# Shaping a nanobody against a FeoC domain protein

A binding site that mixes exposed hydrophobic side chains with charged and polar groups poses a double problem. The binder has to cover the greasy surface closely, and it has to offer partners to any polar groups that it takes out of water. The target here, a transcriptional regulator HTH-type FeoC domain-containing protein from Ignatzschineria, presents such a mixture across helices and loops.

Target sequence: MILIKLKAYVDREKEVPLGRLAHHFQMPEDLIANMMEHWVQKGLIQKQTSQCGQLDASLCGGCTSNCHTMAAPKATQTTVIYQAVEK

Starting nanobody (VHH): QVQLVESGGGLVQAGGSLRLSCTASGRTSSIYMMAWFRQAPGKERDRVSAILTDVDVTWYHDSVKGRFTISRDNAKNTVYLQMNSLKPEDTAVYYCAAASDDDSDYPFDLDYWGQGTQVTVSS

Modelled complex:
Amino acid sequence: MILIKLKAYVDREKEVPLGRLAHHFQMPEDLIANMMEHWVQKGLIQKQTSQCGQLDASLCGGCTSNCHTMAAPKATQTTVIYQAVEK
Amino acid sequence: QVQLVESGGGLVQAGGSLRLSCTASGRTSSIYMMAWFRQAPGKERDRVSAILTDVDVTWYHDSVKGRFTISRDNAKNTVYLQMNSLKPEDTAVYYCAAASDDDSDYPFDLDYWGQGTQVTVSS
């Protein structure tokens, strides 16, 4: 079943951005997000949501001289990350 | 081994409604998702909506949200697309598709497709 394959993938990778799930499974991000809510509501996968990706303003401000190196801004920087829940 | 048959297409005035049906037959026990696609002449096939067969998860393309409703009847192996507030830009051939998790080890793709049903919305 797709839900089992989604959970197995996240459990194997430990921490998976929504975009990587959508790319791997060749499905729209909204569809993947709706399916992943199944596991999030059961408490078997943790969901994290942030603006501007994983880099917050304090990290860029704190590091200042290095924040713009290797920067590859995406069109949308709202990031959803799913993390495995270890038993 | 799965056959998909669409029905319910036709001609309707803008603002009107249609209900499409897609019935799956054959070895349907491995189907986990059914979906609707549409293709207007000269354009690429677009995703419209999807529904999972064993949990209440649905998805809609932004262009149809609030107007289209997907539903299923697992006893009949049938998925429905209720299309309301139809617009001329909804004119297309609508295809039913299904994804199966047979004995494949690969990521999911849509394994089965129907032949399509024409929907025409006149202004």
């Amino acid at each position: 079943m797709i839900l089992i394959k989604l959970k197995a993938y996240v459990d194997r990778e430990k921490e998976v951005p929504l975009g990587r799930l959508a790319h791997h499974f060749q499905m729209p991000e909204d569809l993947i997000a709706n399916m992943m809510e199944h596991w999030v509501q059961k408490g078997l996968i943790q969901k994290q949501t942030s603006q501007c990706g994983q880099l917050d303003a304090s990290l860029c401000g704190g590091c200042t001289s290095n924040c713009h190196t290797m920067a590859a801004p995406k069109a949308t920087q709202t990031t959803v990350i799913y993390q495995a829940v270890e038993k | 081994q799965v056959q998909l048959v669409e029905s319910g297409g036709g001609l309707v005035q803008a603002g009107g409604s249609l209900r499409l049906s897609c019935t799956a037959s054959g070895r349907t026990s491995s189907i986990y998702m059914m979906a609707w696609f549409r293709q207007a002449p000269g354009k690429e096939r677009d995703r419209v909506s999807a529904i999972l067969t064993d949990v209440d998860v649905t998805w809609y393309h932004d262009s149809v949200k609030g107007r289209f409703t997907i539903s299923r009847d697992n006893a009949k192996n049938t998925v429905y697309l209720q299309m309301n507030s139809l617009k001329p830009e909804d004119t297309a051939v609508y295809y039913c598709a299904a994804a199966s998790d047979d004995d494949s080890d690969y990521p999911f793709d849509l394994d089965y497709w129907g032949q399509g049903t024409q929907v025409t919305v006149s202004s």

Every structure and binding outcome described here is a computed prediction rather than a measurement. Residues are numbered sequentially along each chain, not by an antibody scheme, and the nanobody's three binding loops are CDR1, CDR2 and CDR3. Each trial makes swaps in the parent sequence, meaning the best binder so far. At first this is the starting nanobody, which has no reliable placement on the target.

## Trial 1

V57->I + D102->K + F108->W leaves predicted binding about unchanged. The swaps enlarge hydrophobic side chains in CDR2 and CDR3 and reverse a CDR3 charge, but neither version docks convincingly, so there are no contacts to compare. The parent sequence stays.

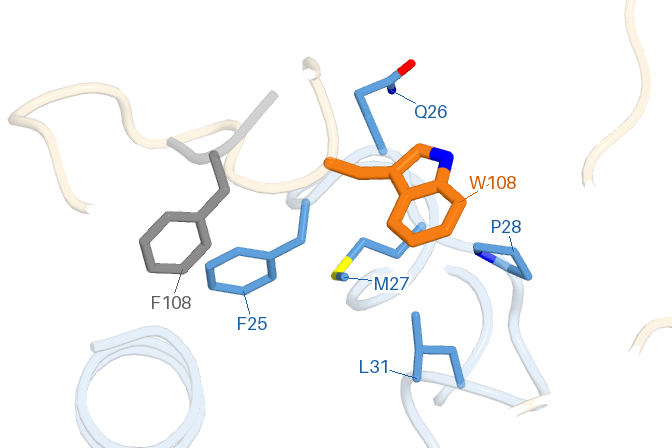
F108->W near target F25, M27, P28 and L31, with the old binder laid onto the new pose, the old side chain gray, the new one orange and target residues blue. Each close-up shows one of several predicted models, with close polar atoms joined by dashes; the text goes by what most predictions agree on, which may be fewer bonds.

## Trial 2

V55->Y + D102->K makes no appreciable difference to predicted binding. With an aromatic ring in CDR2 accompanying the charge reversal, the nanobody's position is still uncertain. Neither swap is kept.

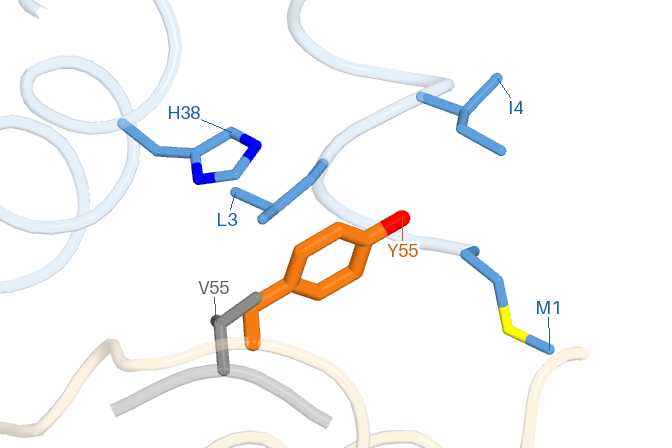
V55->Y beside target M1, L3, I4 and H38.

## Trial 3

With V57->M + S104->Y, binding is predicted to stay much the same. A flexible methionine in CDR2 and a tyrosine in CDR3 add potential packing surface, yet no dependable interface emerges, and both are dropped.

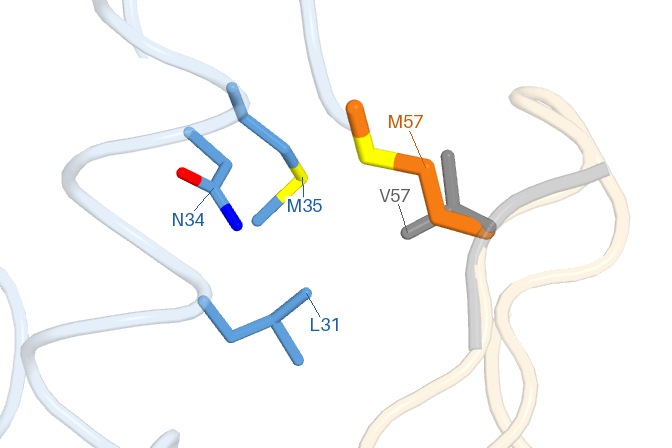
V57->M near target L31, N34 and M35, with the old binder superimposed on the new pose.

## Trial 4

Y32->E + D102->K is predicted to strengthen binding, and it gives the new parent sequence. The nanobody now takes a defined position. In CDR1, E32 lies against target M1 and I2 and hydrogen bonds to the backbone of I2, a role that suits a carboxylate as an acceptor.

Binder K102 hydrogen bonds to target K5 through its own backbone, so this contact is not a charge pair. D102->K has appeared twice without a gain, which points toward E32, although no trial tests that swap alone.

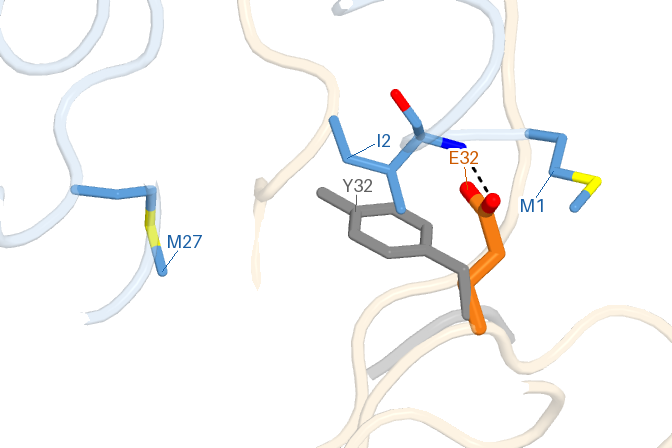
Y32->E with target M1, I2 and M27.

## Trial 5

V57->I + F108->W + L110->F strengthens predicted binding, and all three swaps carry forward. Binder I57 rests on target N34 and M35, as valine does, and W108 keeps the phenylalanine's contacts with target I2 and M27. Position 110 in CDR3 makes no lasting target contact with either side chain.

Larger side chains may fill the same hydrophobic spaces more completely, though the credit cannot be divided. Two of these swaps also occur in trial 1, suggesting that extra packing helps only once a pose is established.

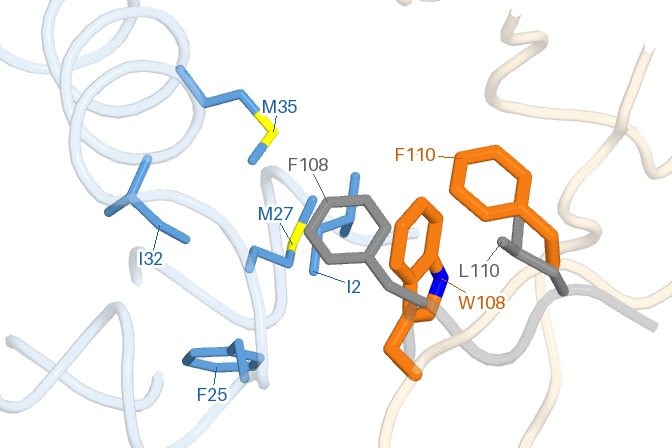
F108->W + L110->F with target I2, F25, M27, I32 and M35.

## Trial 6

E32->Y + M33->F is predicted to weaken binding and is discarded. Binder Y32 only grazes target M1 and I2, without the glutamate's hydrogen bond. Next door in CDR1, M33 covers target M27 and L31, whereas F33 just reaches L31.

The rest of the interface shifts too. Binder D105 gains a salt bridge to target K5, and P107 meets target I2 and M27, while binder R47 leaves target P28 and W108 leaves target I2. These new contacts apparently do not repay the losses.

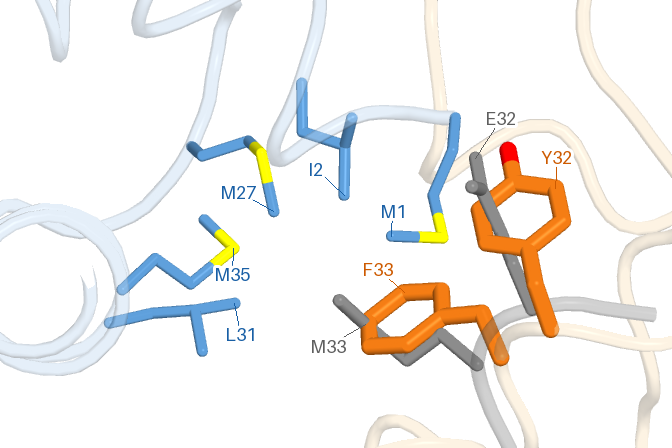
E32->Y + M33->F beside target M1, I2, M27 and L31.

## Trial 7

After E32->V + V55->I, predicted binding weakens, so the parent sequence stands. Binder I55 keeps the valine's contact with target L3 and adds H38. However, V32 loses steady contact with the target, and its short hydrocarbon side chain cannot hydrogen bond to the backbone of target I2. That is the likelier source of the decline.

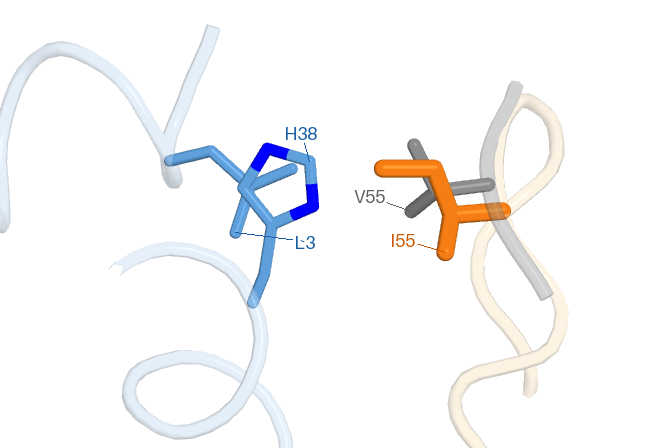
V55->I with target L3 and H38.

## Trial 8

E32->Y + A99->R is predicted to weaken binding sharply and is rejected. The nanobody no longer has a reliable placement. It gives up the hold of E32 on target M1 and I2, while a long, charged side chain replaces a CDR3 alanine that has no steady target contact. Either change could contribute.

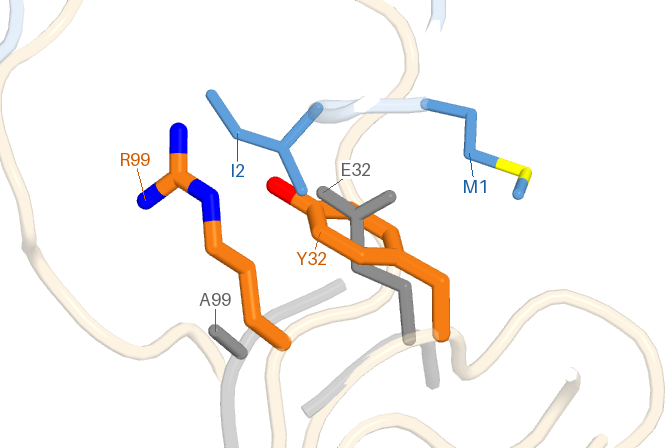
E32->Y + A99->R with target M1 and I2.

## Trial 9

M33->F + I57->F greatly weakens predicted binding, and neither swap is kept. In the parent sequence, M33 sits on target M27 and L31, and I57 on target N34 and M35. With both rings present, the pose becomes uncertain. A phenylalanine at 57 may be too bulky against the target helix, but its effect is not isolated.

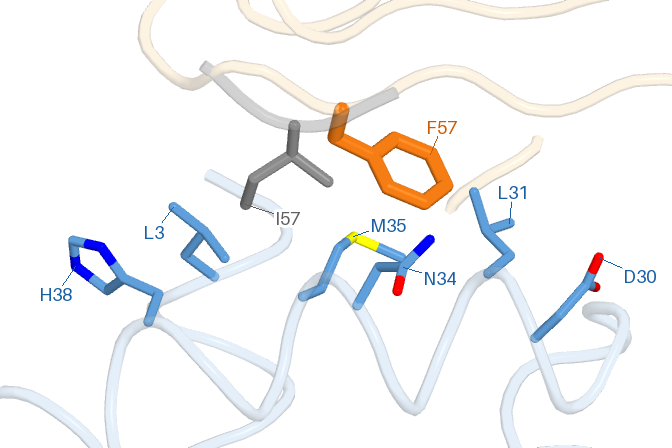
I57->F among target L3, L31, N34, M35 and H38.

## Trial 10

For E32->M + I57->L, the prediction is much weaker binding, and the parent sequence remains. No trustworthy pose survives. Methionine lacks the carboxylate that suits the backbone of target I2. Leucine matches isoleucine in size but branches farther out, which might spoil the fit on target N34 and M35.

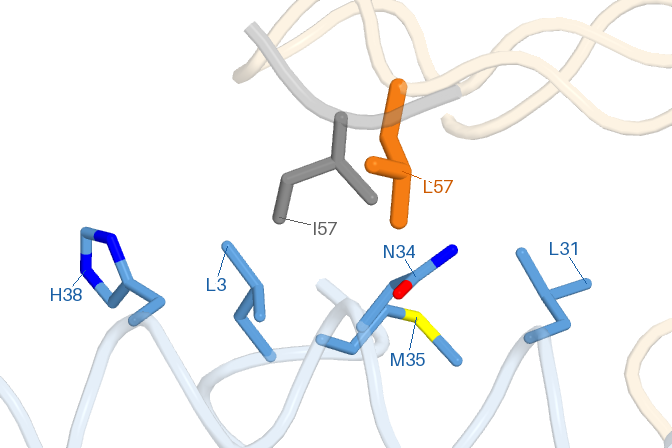
I57->L near target L3, L31, N34, M35 and H38.

## Trial 11

V55->T + I57->S is predicted to weaken binding severely and is dropped. Both swaps put hydroxyl groups where CDR2 has hydrocarbon against the target, at L3 and at N34 and M35 respectively. The docking becomes unreliable, plausibly because polar groups are costly to bury there and serine fills little space.

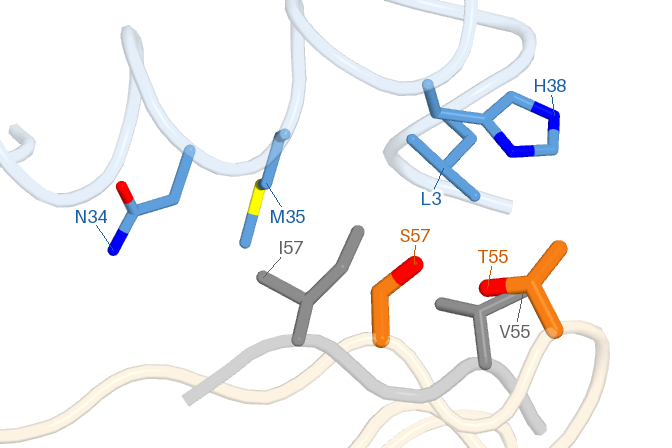
V55->T + I57->S with target L3, N34, M35 and H38.

## Trial 12

With L52->Y + W59->S, predicted binding falls steeply, and the parent sequence is retained. In CDR2, L52 contacts target L3 and M35, while W59 spreads over target P28, D30 and L31 and hydrogen bonds to D30. The variant has no well-defined placement. Serine cannot replace the broad tryptophan ring, and tyrosine may crowd the leucine's space.

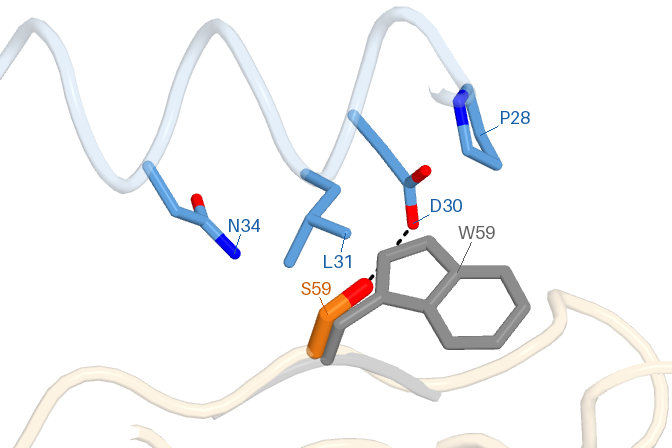
W59->S beside target P28, D30, L31 and N34.

## Trial 13

E32->D + L52->N is predicted to weaken binding and is set aside. Binder D32 preserves the packing on target M1 and I2, along with the backbone hydrogen bond. N52, however, only brushes target I2, L3 and M35, whereas leucine packs against the latter two. Lost hydrophobic contact is therefore the more plausible cause. Elsewhere, binder D54 meets target M1, and W108 trades target I2 for L31.

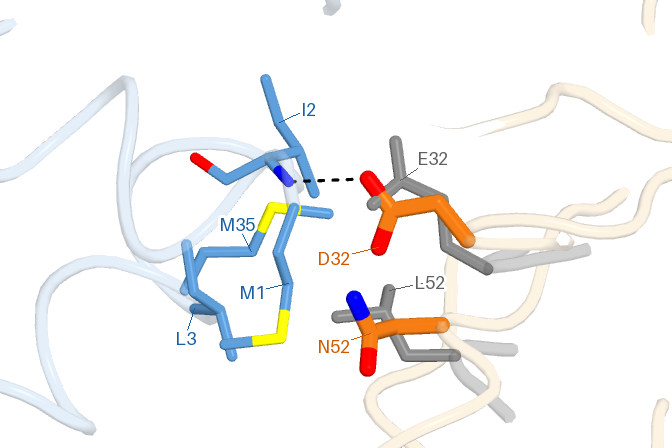
E32->D + L52->N with target M1, I2, L3 and M35.

## Trial 14

M33->F + V55->Y is predicted to strengthen binding, and both swaps enter the parent sequence. Binder Y55 reaches target M1, L3 and H38, where valine touches only L3. F33 sits on target I2 and M27 in place of M27 and L31. Binder L52 and P107 also gain target I2, and Y106 gains target Q26, while R47 loses target P28 and W108 loses target I2.

Both swaps have appeared before without benefit, F33 in trials 6 and 9 and Y55 in trial 2. Their value seems to depend on the surrounding sequence.

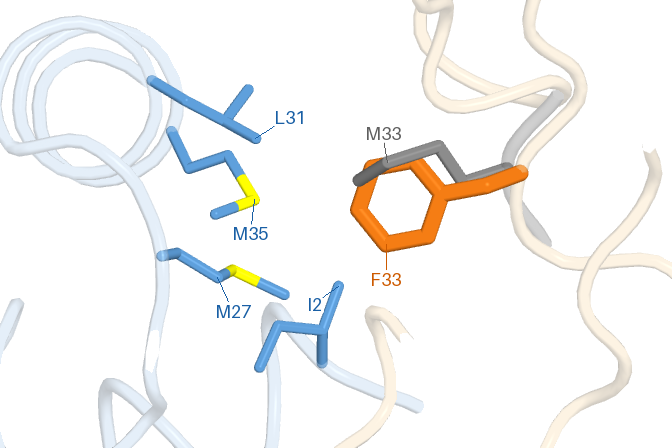
M33->F near target I2, M27, L31 and M35.

## Trial 15

E32->Y + Y55->F + W108->F weakens predicted binding by a wide margin and is discarded. The phenylalanines keep their predecessors' target partners: M1, L3 and H38 for position 55, and M27, P28 and L31 for 108. Binder Y32, though, loses the hydrogen bond and merely skims target I2.

Hydrogen bonds from binder D101 to target M1 and from K102 to target K5 also vanish, as does the F33 contact with target I2. This loosening around the target's N-terminus probably outweighs a new salt bridge from binder D105 to target K5 and packing of Y106 on target F25.

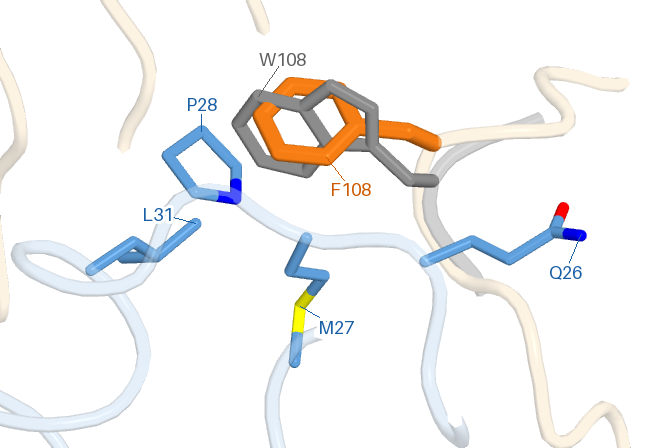
W108->F beside target Q26, M27, P28 and L31.

## Trial 16

S104->W + W108->I is predicted to weaken binding greatly, so the parent sequence holds. Binder position 104 exchanges a backbone hydrogen bond to target K5 for packing on target I2, K5 and M27. The smaller I108 retains target M27 but loses P28 and L31. Binder P107 moves from target I2 and M27 to Q26, which binder Y106 leaves. A ring elsewhere in CDR3 apparently cannot stand in for one at 108.

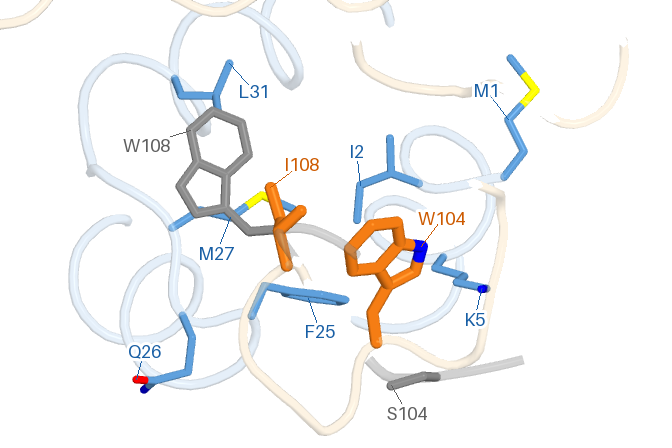
S104->W + W108->I among target I2, K5, Q26, M27 and L31.

## Trial 17

With D56->G + A99->H, binding is predicted to strengthen, and the pair is carried forward. Neither position touches the target steadily, before or after. Instead, binder K102 gains packing and a backbone-to-backbone hydrogen bond with target M1, and the D103 backbone takes over its bond to target K5. Binder D101 loses its bond to target M1, and F33 its contact with target I2.

The effect looks indirect, perhaps through the shapes of CDR2 and CDR3, but the contacts do not establish how.

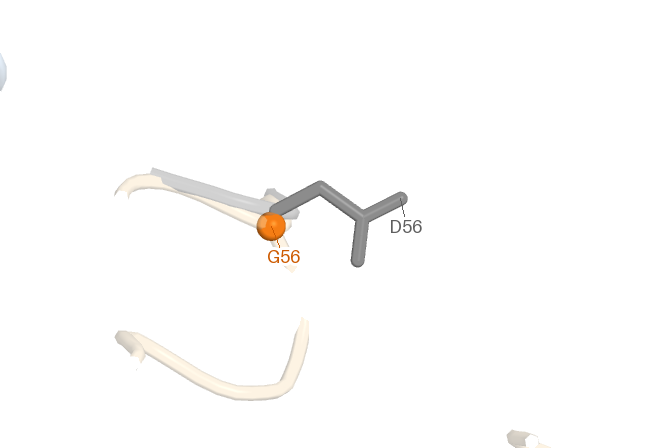
D56->G, with no target residue near enough to be drawn.

## Trial 18

E32->Y + Y55->F gives far weaker predicted binding and is rejected. Binder F55 keeps target L3 and H38 and adds M1. Y32 still touches target M1 but loses both the packing and the hydrogen bond at I2. Binder L52 also leaves target I2, and K102 stops packing against target M1. The missing glutamate is the main suspect, although loss of the Y55 hydroxyl may matter too.

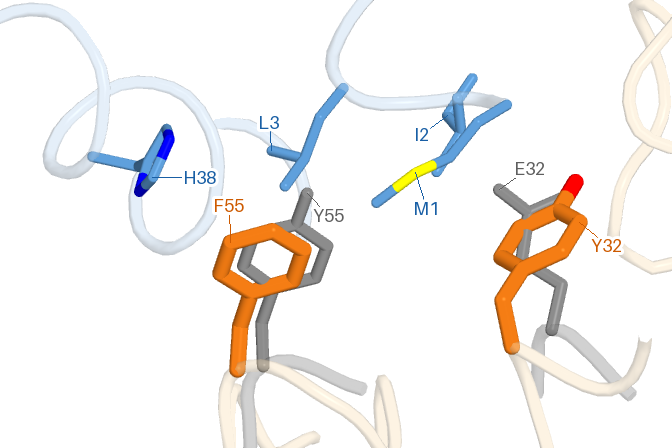
E32->Y + Y55->F with target M1, I2, L3 and H38.

## Trial 19

Y55->W + D105->V is predicted to weaken binding, and the parent sequence is kept. Binder W55 reaches the same target residues as tyrosine, L3 and H38. V105 gives up the aspartate's salt bridge with target K5 for glancing contact with target K5 and F25, so the lost charge pair is the likelier explanation.

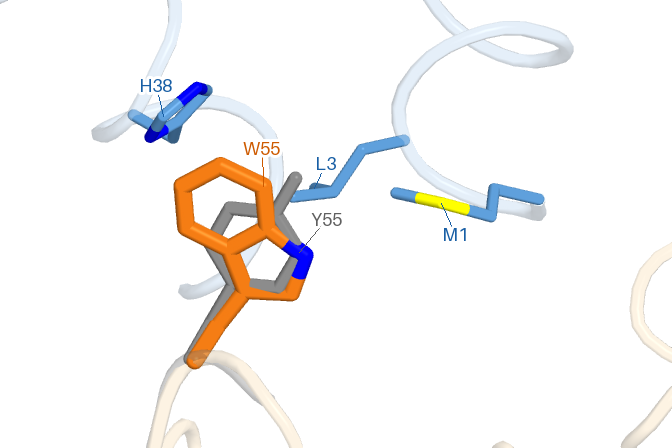
Y55->W beside target M1, L3 and H38.

## What this target wants from a binder

The best design is that of trial 17, predicted to bind far more strongly than the start and with a confidently modelled interface. It carries Y32->E + M33->F + V55->Y + D56->G + V57->I + A99->H + D102->K + F108->W + L110->F.

Final sequence: QVQLVESGGGLVQAGGSLRLSCTASGRTSSIEFMAWFRQAPGKERDRVSAILTDYGITWYHDSVKGRFTISRDNAKNTVYLQMNSLKPEDTAVYYCAAHSDKDSDYPWDFDYWGQGTQVTVSS

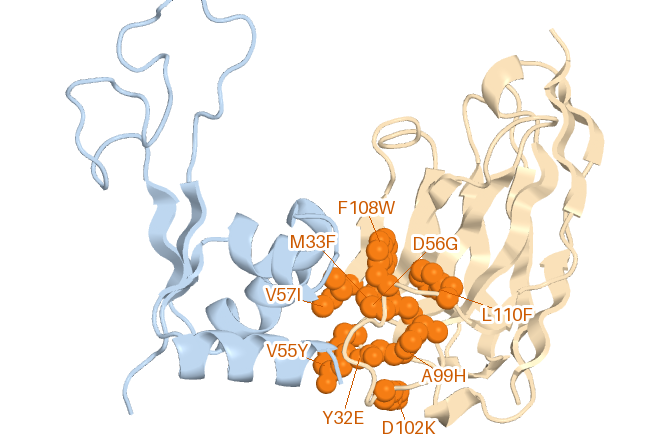
The whole final complex, with the target pale blue, the binder pale orange and side chains that differ from the start as orange spheres.

The predictions favor polar anchors near the target's N-terminus. Binder E32 hydrogen bonds to the backbone of target I2, the K102 and D103 backbones engage target M1 and K5, and acidic D105 pairs with target K5.

Beside these anchors, they favor well-fitted hydrophobic cover. Aliphatic binder residues L52 and I57 together cover target I2, L3, N34 and M35, and aromatic Y55 spans target L3 and H38. The rings of binder F33, W59 and W108 cover target M27, P28 and L31, with P107 on target I2 and M27 and Y106 on target Q26. The binder's T58 backbone hydrogen bonds to target N34. Target D30 takes a hydrogen bond from binder W59 and a salt bridge from framework K65, though binder D62 places an untested like charge nearby.

Because swaps always come in groups, single-residue preferences remain inferences. With that caution, the predictions argue against uncharged residues at binder position 32, small polar residues at 52, 55, 57 or 59, tyrosine at 52, leucine or phenylalanine at 57, and loss of the acid at 105 or the ring at 108.